Student: The target is the bacterial ribonuclease P protein component: MSQQKLPKYFYSSKNLRLFYIASEPSGLRLSVPKKLFRLAVDRNRIKRQIKEIFRTNDLYFQKGCFVVMVYKPFCKLSYREASFEIVKAVKSSLNNNKAPK

The starting minibinder is: DEEEFDEDMSPLAIILLLLRYAAENGEEERVESILELMEEEEELYELEDVREFAEAFRELEKGSPILKKYKEKVDKMVDYLIEKNEKEEEEAQ

Folding the sequences together gives this model.
């Protein structure tokens, strides 16, 4: 293959979409849309939860920047369920940046 | 520290970031996929964010042969989103 194509999303579910920008420094950018989460308390809680998941699972030490877009069903996840899905999404994005065998 | 203060990261700000990345890497198929995402998520966009996106995209496409190909499509999407959100704003009065 003469060129690799990056997928539209690195991970997509009804709860969140995760994108990975390999050329950026390690980091995290979040979008918790106001049209889906009208109360600022809820938006801040979700942002803090996701940042904590990234920190406690050592996801900040990956190269590149992760972009997470959150959807309404995400708020129904327990902390454990959210943690599991985010870790899975990050691992999936890293595997997609490696040549398949 | 700056990673903690990204609460103004709207869905369209994400779209713009992804478009910039794809265009800078010459990935036209990815640009098309990102624009499809933008269309799918039309219910997520606030009027203020649409106006900011329109201005920022206009600047971004000036330096991008790839993005210039989609200028007409993006302009039509923006016009639709502005009309839709202006109606919603008037009804809230």

Tutor: All structures and binding effects here are computed predictions, not measurements.

Student: What happens with Leu44 to Ala, in the binder's second helix?

Tutor: The mutant is predicted to bind worse. Leu44 rests against the target's Leu36. Alanine still touches it and also meets Pro33, but probably fills the space less well, and the binder's Glu41 loses its hydrogen bond to the target's Tyr71. The starting design remains the current lead.

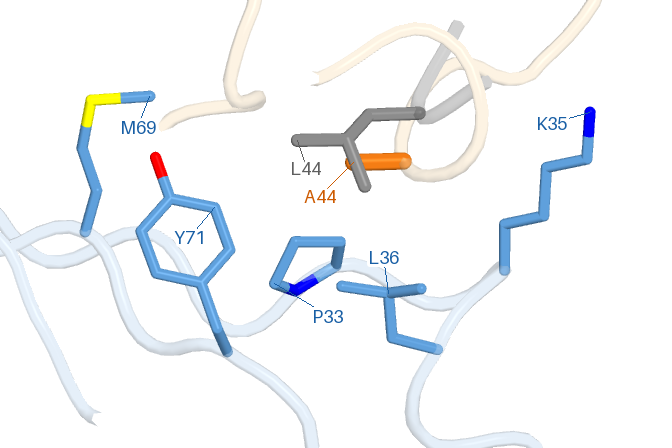
Leu44 to Ala near the target's Pro33 and Leu36, with the old side chain gray, the new one orange and target residues blue. Here and below, any dashes link polar atoms that lie close in one sampled model; the text counts only contacts that most of the models share.

Student: What about Asp8 to Glu in the binder's strand, with Ile14 to Gln in its first helix?

Tutor: That is a predicted gain, and it becomes the current lead. Asp8 has no steady partner, whereas the longer glutamate forms a salt bridge with the target's Lys47. Ile14 packs against the target's Ser31, Val67 and Met69. Glutamine keeps the first two and hydrogen-bonds to the backbone of Arg29 and Val68, which a hydrocarbon side chain cannot do. The binder also shifts, its Glu7 pairing backbones with the target's Leu28. Either edit could be responsible.

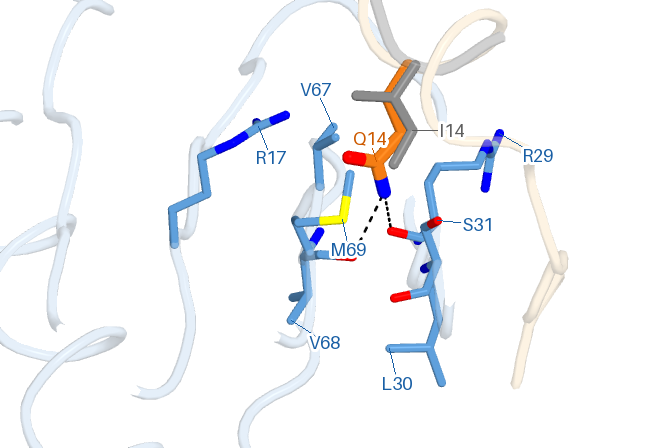
Ile14 to Gln among the target's Arg29, Ser31, Val67, Val68 and Met69.

Student: And Tyr21 to Leu in the first helix, with Glu27 to Gly in the following loop?

Tutor: The predicted effect is negative. Leucine keeps tyrosine's contact with the target's Ile21, but glycine gives up Glu27's contact with the target's Lys8. The binder's Gln14 also loses its bond to the target's Arg29 backbone. The two edits' effects can't be separated.

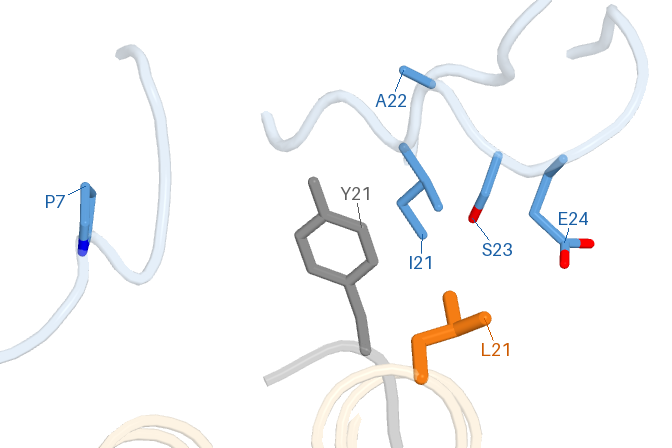
Tyr21 to Leu beside the target's Ile21, Ser23 and Glu24.

Student: How do Glu4 to Asp and Ile15 to Val fare?

Tutor: They rank lower. The shorter aspartate loses Glu4's contact with the target's Ser26. Neither residue at binder position 15 steadily touches the target, so any effect there is probably indirect, perhaps through the first helix's stability.

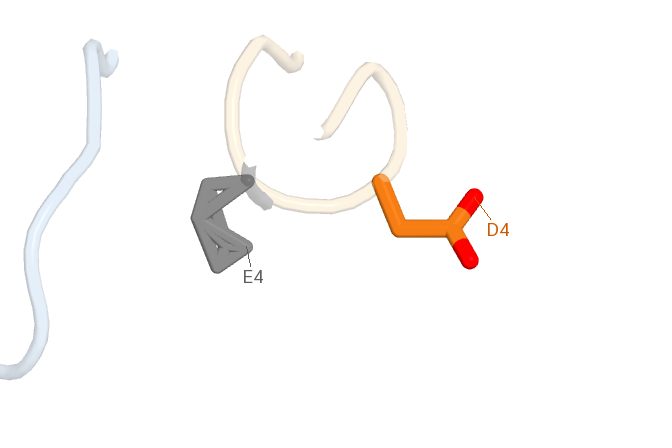
Glu4 to Asp, with the old binder laid onto the new pose and no target residue close enough to draw.

Student: What of Asp6 to Ser in the strand, plus Glu41 to Gln in the second helix?

Tutor: Together they give a predicted loss. Serine touches the target's Lys51 but drops Asp6's hydrogen bond to Tyr60. Glutamine retains Glu41's bond to the target's Tyr71 but, being neutral, forfeits the salt bridge with Arg17, which the binder's Glu40 picks up. Either lost contact may matter.

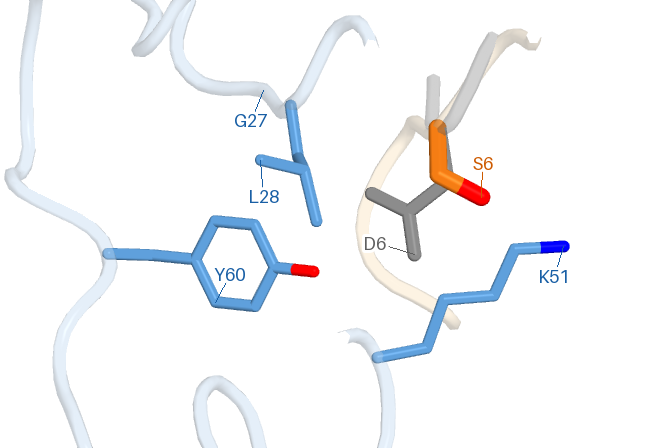
Asp6 to Ser near the target's Lys51 and Tyr60.

Student: Suppose Gln14 goes to Met, and Arg30 to Glu in the second helix?

Tutor: This mutant is predicted to bind worse. Methionine lies against the target's Ser31, Val67 and Met69 but cannot replace glutamine's hydrogen bonds to the backbone. The binder's Arg30 bonds to the backbone of the target's Lys8, while glutamate only grazes Pro7. Strand pairing between the binder's Glu7 and the target's Leu28 also disappears. This fits a need for polarity at position 14, without proving it.

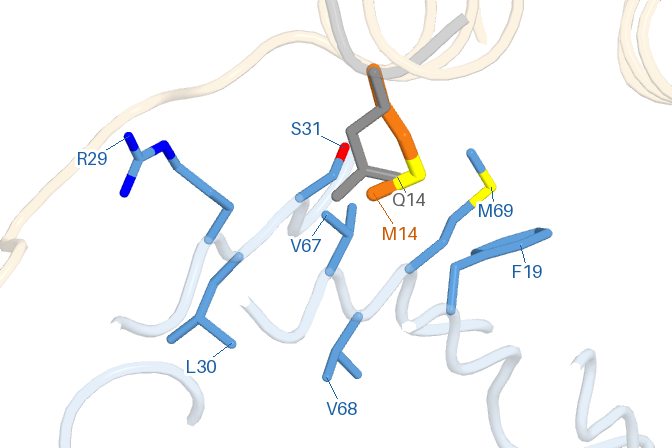
Gln14 to Met beside the target's Ser31, Val67 and Met69.

Student: And Tyr21 to His alone?

Tutor: It ranks lower. Histidine still touches the target's Ile21 and adds hydrogen bonds to Ser23 and Glu24, so the contacts don't explain the loss. Perhaps tyrosine's larger ring covers this surface better, which would fit the leucine mutant too.

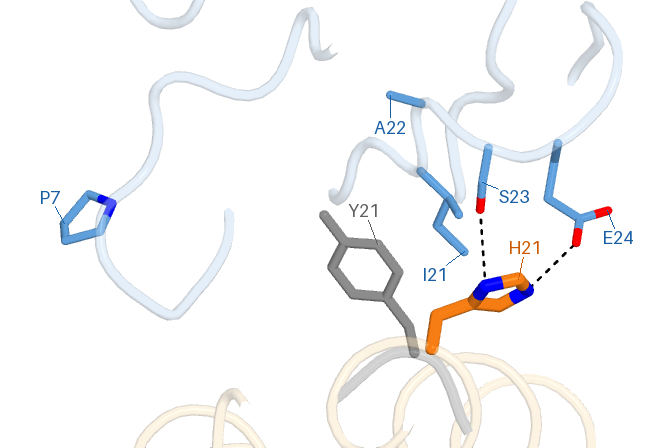
Tyr21 to His near the target's Ile21, Ser23 and Glu24.

Student: What does Glu88 to Ile do, in the fourth helix?

Tutor: The predicted effect is negative. Glu88 forms a salt bridge with the target's Lys35, while isoleucine finds no steady partner. The binder's Pro11 and Leu44 also slip off the target's Met69, so the cost may lie in altered packing.

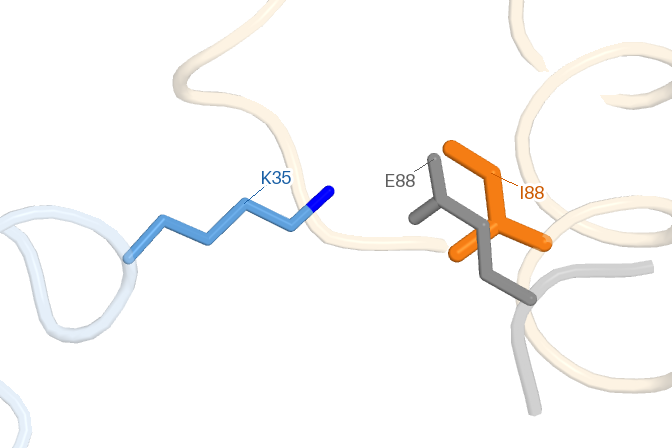
Glu88 to Ile near the target's Lys35.

Student: How about Asp6 to Glu with Glu27 to Ala?

Tutor: The ranking is essentially unchanged, so the current lead stays. Glutamate keeps the bond to the target's Tyr60, touches Lys51 and reaches Arg55 for a salt bridge. Alanine contacts the target's Leu6 instead of Lys8. The added charge pair brings no net predicted benefit in this combination.

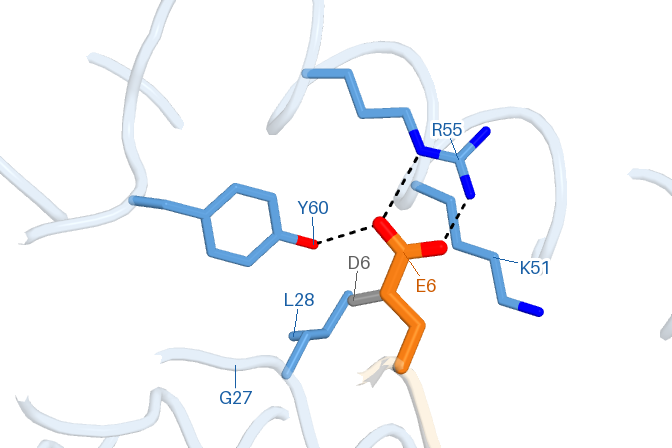
Asp6 to Glu near the target's Lys51, Arg55 and Tyr60.

Student: What comes of Leu17 to Tyr in the first helix, with Glu41 to Pro?

Tutor: A large predicted loss, leaving no reliable pose from which to read new contacts. In the current lead, Leu17 sits against the target's Ile21, and Glu41 engages the target's Arg17 and Tyr71. Tyrosine may be too bulky, and proline removes the charge and may disrupt the helix.

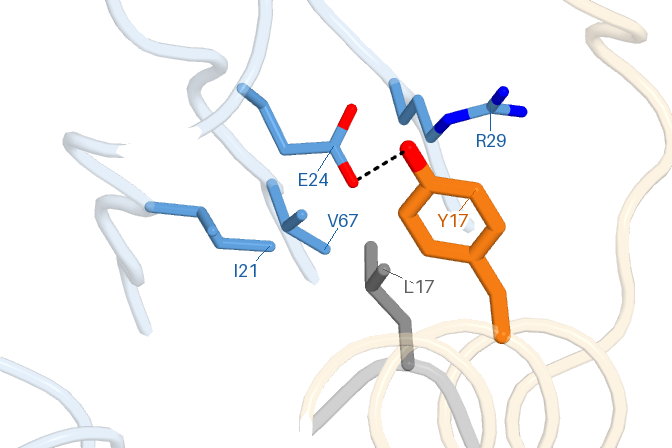
Leu17 to Tyr near the target's Ile21, Arg29 and Val67.

Student: And Glu8 to Arg?

Tutor: It is predicted to bind far worse. The salt bridge with the target's Lys47 goes, and arginine makes no steady contact, plausibly because the positive charges repel. The binder shifts and loses its hold on the target's Tyr60 and Leu28. This single edit points to a preference for an acid here.

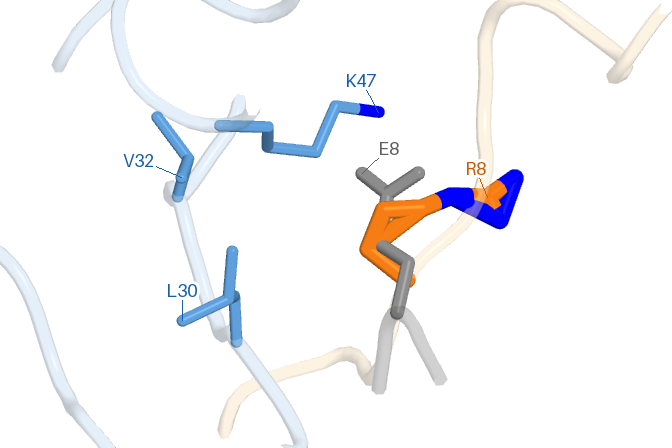
Glu8 to Arg near the target's Leu30, Val32 and Lys47.

Student: What about Glu7 to Val in the strand, with Arg30 to Gln?

Tutor: The mutant ranks higher and becomes the current lead. Valine loses Glu7's salt bridge with the target's Arg29 but still leans on that residue and pairs backbones with Leu28 and Leu30. Glutamine gives up Arg30's bond to the target's Lys8 backbone and only brushes Tyr9. The contacts alone don't explain the gain. Valine's branched shape suits a strand, and removing an arginine may help against a positively charged target.

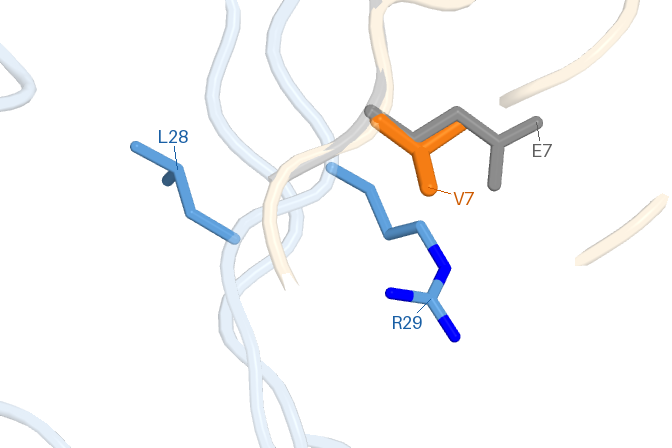
Glu7 to Val beside the target's Leu28 and Arg29.

Student: And Phe5 to Asn, just before the strand, with Glu88 to Lys?

Tutor: There is no clear predicted change, and neither is kept. Asparagine preserves the backbone bond to the target's Leu28 but loses Phe5's contact with Tyr60. Lysine puts a like charge near the target's Lys35, and the binder's Asn85 loses its bond there. A new bond from the binder's Asp6 to the target's Leu28 backbone may compensate. The Glu88 salt bridge thus looks dispensable, at least here.

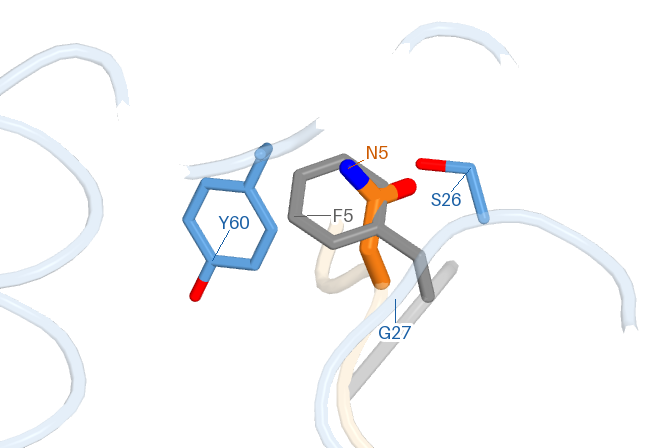
Phe5 to Asn near the target's Ser26, Gly27 and Tyr60.

Student: How do Glu27 to Lys and Glu46 to Gln, both in loops, turn out?

Tutor: They rank far lower, though the contacts show little reason. Binder position 27 has no steady partner before or after, and glutamine touches the target's Lys34 and Lys35 just as Glu46 does. Both edits make the binder less negative, which may weaken its attraction to this lysine-rich target.

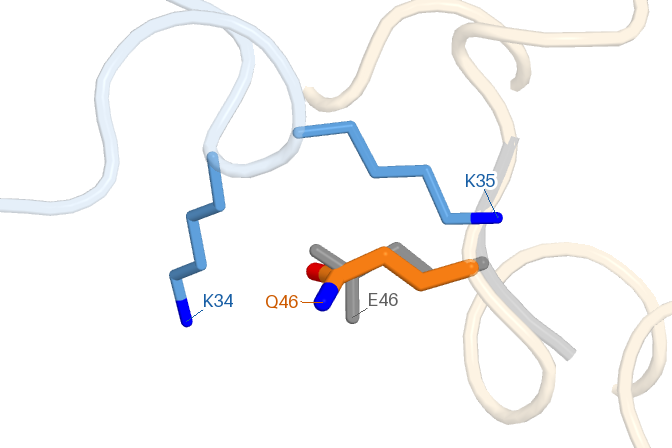
Glu46 to Gln beside the target's Lys34 and Lys35.

Student: And Glu27 to Pro alone?

Tutor: The predicted effect is strongly negative, even though proline touches the target's Lys5 where glutamate has no steady contact. Lost charge seems an incomplete explanation, since the mutant with alanine here holds level. Proline's rigid backbone may distort the loop between the helices.

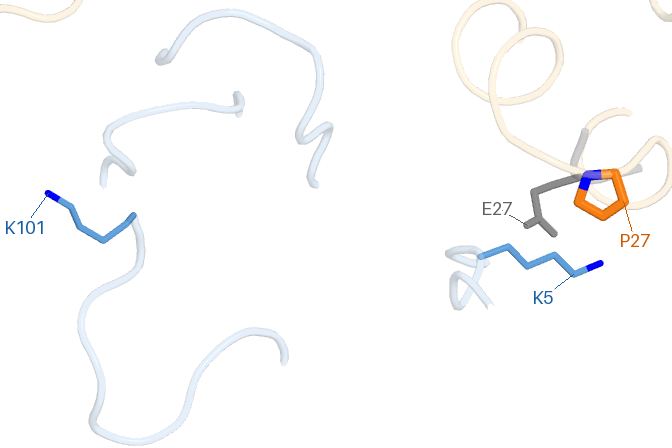
Glu27 to Pro near the target's Lys5 and Lys101.

Student: What does Asp6 to Leu do?

Tutor: It gives a predicted gain and becomes the current lead. Asp6 touches the target's Lys51 and hydrogen-bonds to Tyr60. Leucine gives up that bond and nestles among Leu28, Leu30, Lys47 and Lys51, while the binder's Phe5 gains contact with the target's Leu28 and Phe54. The leucines and lysine stems probably form a greasy patch, which would explain why neither the serine nor the glutamate mutant improves.

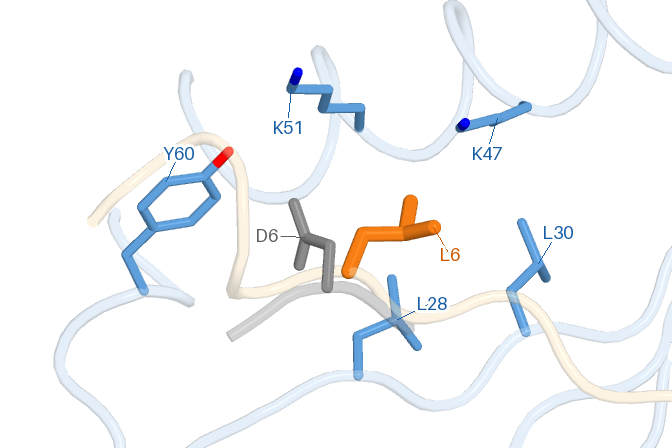
Asp6 to Leu among the target's Leu28, Leu30, Lys47 and Lys51.

Student: And Ser33 to Glu with Glu43 to Gln, in the second helix?

Tutor: The mutant ranks about level and isn't kept. Glutamate still touches the target's Leu6 and Pro7 but loses serine's bond to the Lys5 backbone. Binder position 43 only skims the target's Lys35 either way, and net charge is unchanged.

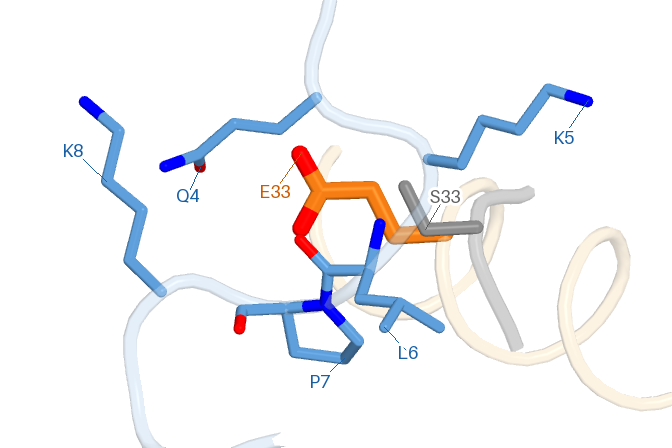
Ser33 to Glu beside the target's Lys5, Leu6 and Pro7.

Student: Which design comes out best overall?

Tutor: The one carrying Asp6 to Leu, Glu7 to Val, Asp8 to Glu, Ile14 to Gln and Arg30 to Gln. It is predicted to bind far better than the start, with a confidently modelled interface.

Its sequence is: DEEEFLVEMSPLAQILLLLRYAAENGEEEQVESILELMEEEEELYELEDVREFAEAFRELEKGSPILKKYKEKVDKMVDYLIEKNEKEEEEAQ

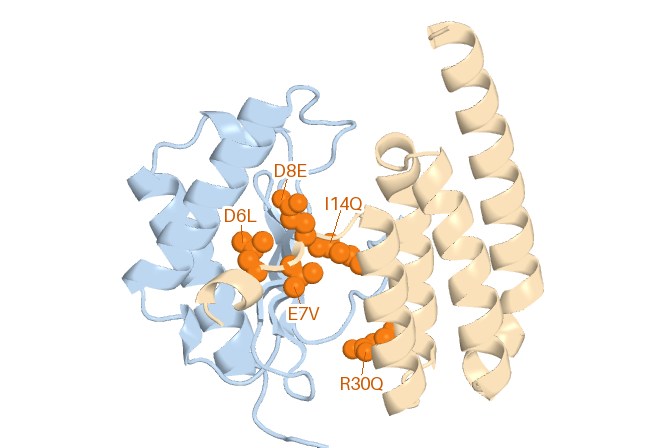
The final complex, with the target pale blue, the binder pale orange and side chains that differ from the start as orange spheres.

Student: So what does this target want from a binder?

Tutor: The predictions favor a short binder strand paired with the target's Leu28 and Leu30, with leucine at position 6 covering the greasy patch and glutamate at 8 meeting the target's Lys47. Valine at 7, glutamine at 14 bonding to the target's backbone, and neutral glutamine at 30 also appear suitable, though each arrives alongside another edit.

On the helices, they favor keeping Tyr21 against the target's Ile21 and Leu44 against its Leu36. More tentatively, they favor Glu41 by the target's Arg17 and Glu46 by its Lys35. They argue against arginine at binder position 8, proline at 27, isoleucine at 88, and probably a broad loss of negative charge. Extra hydrogen bonds or salt bridges do not by themselves ensure a predicted gain.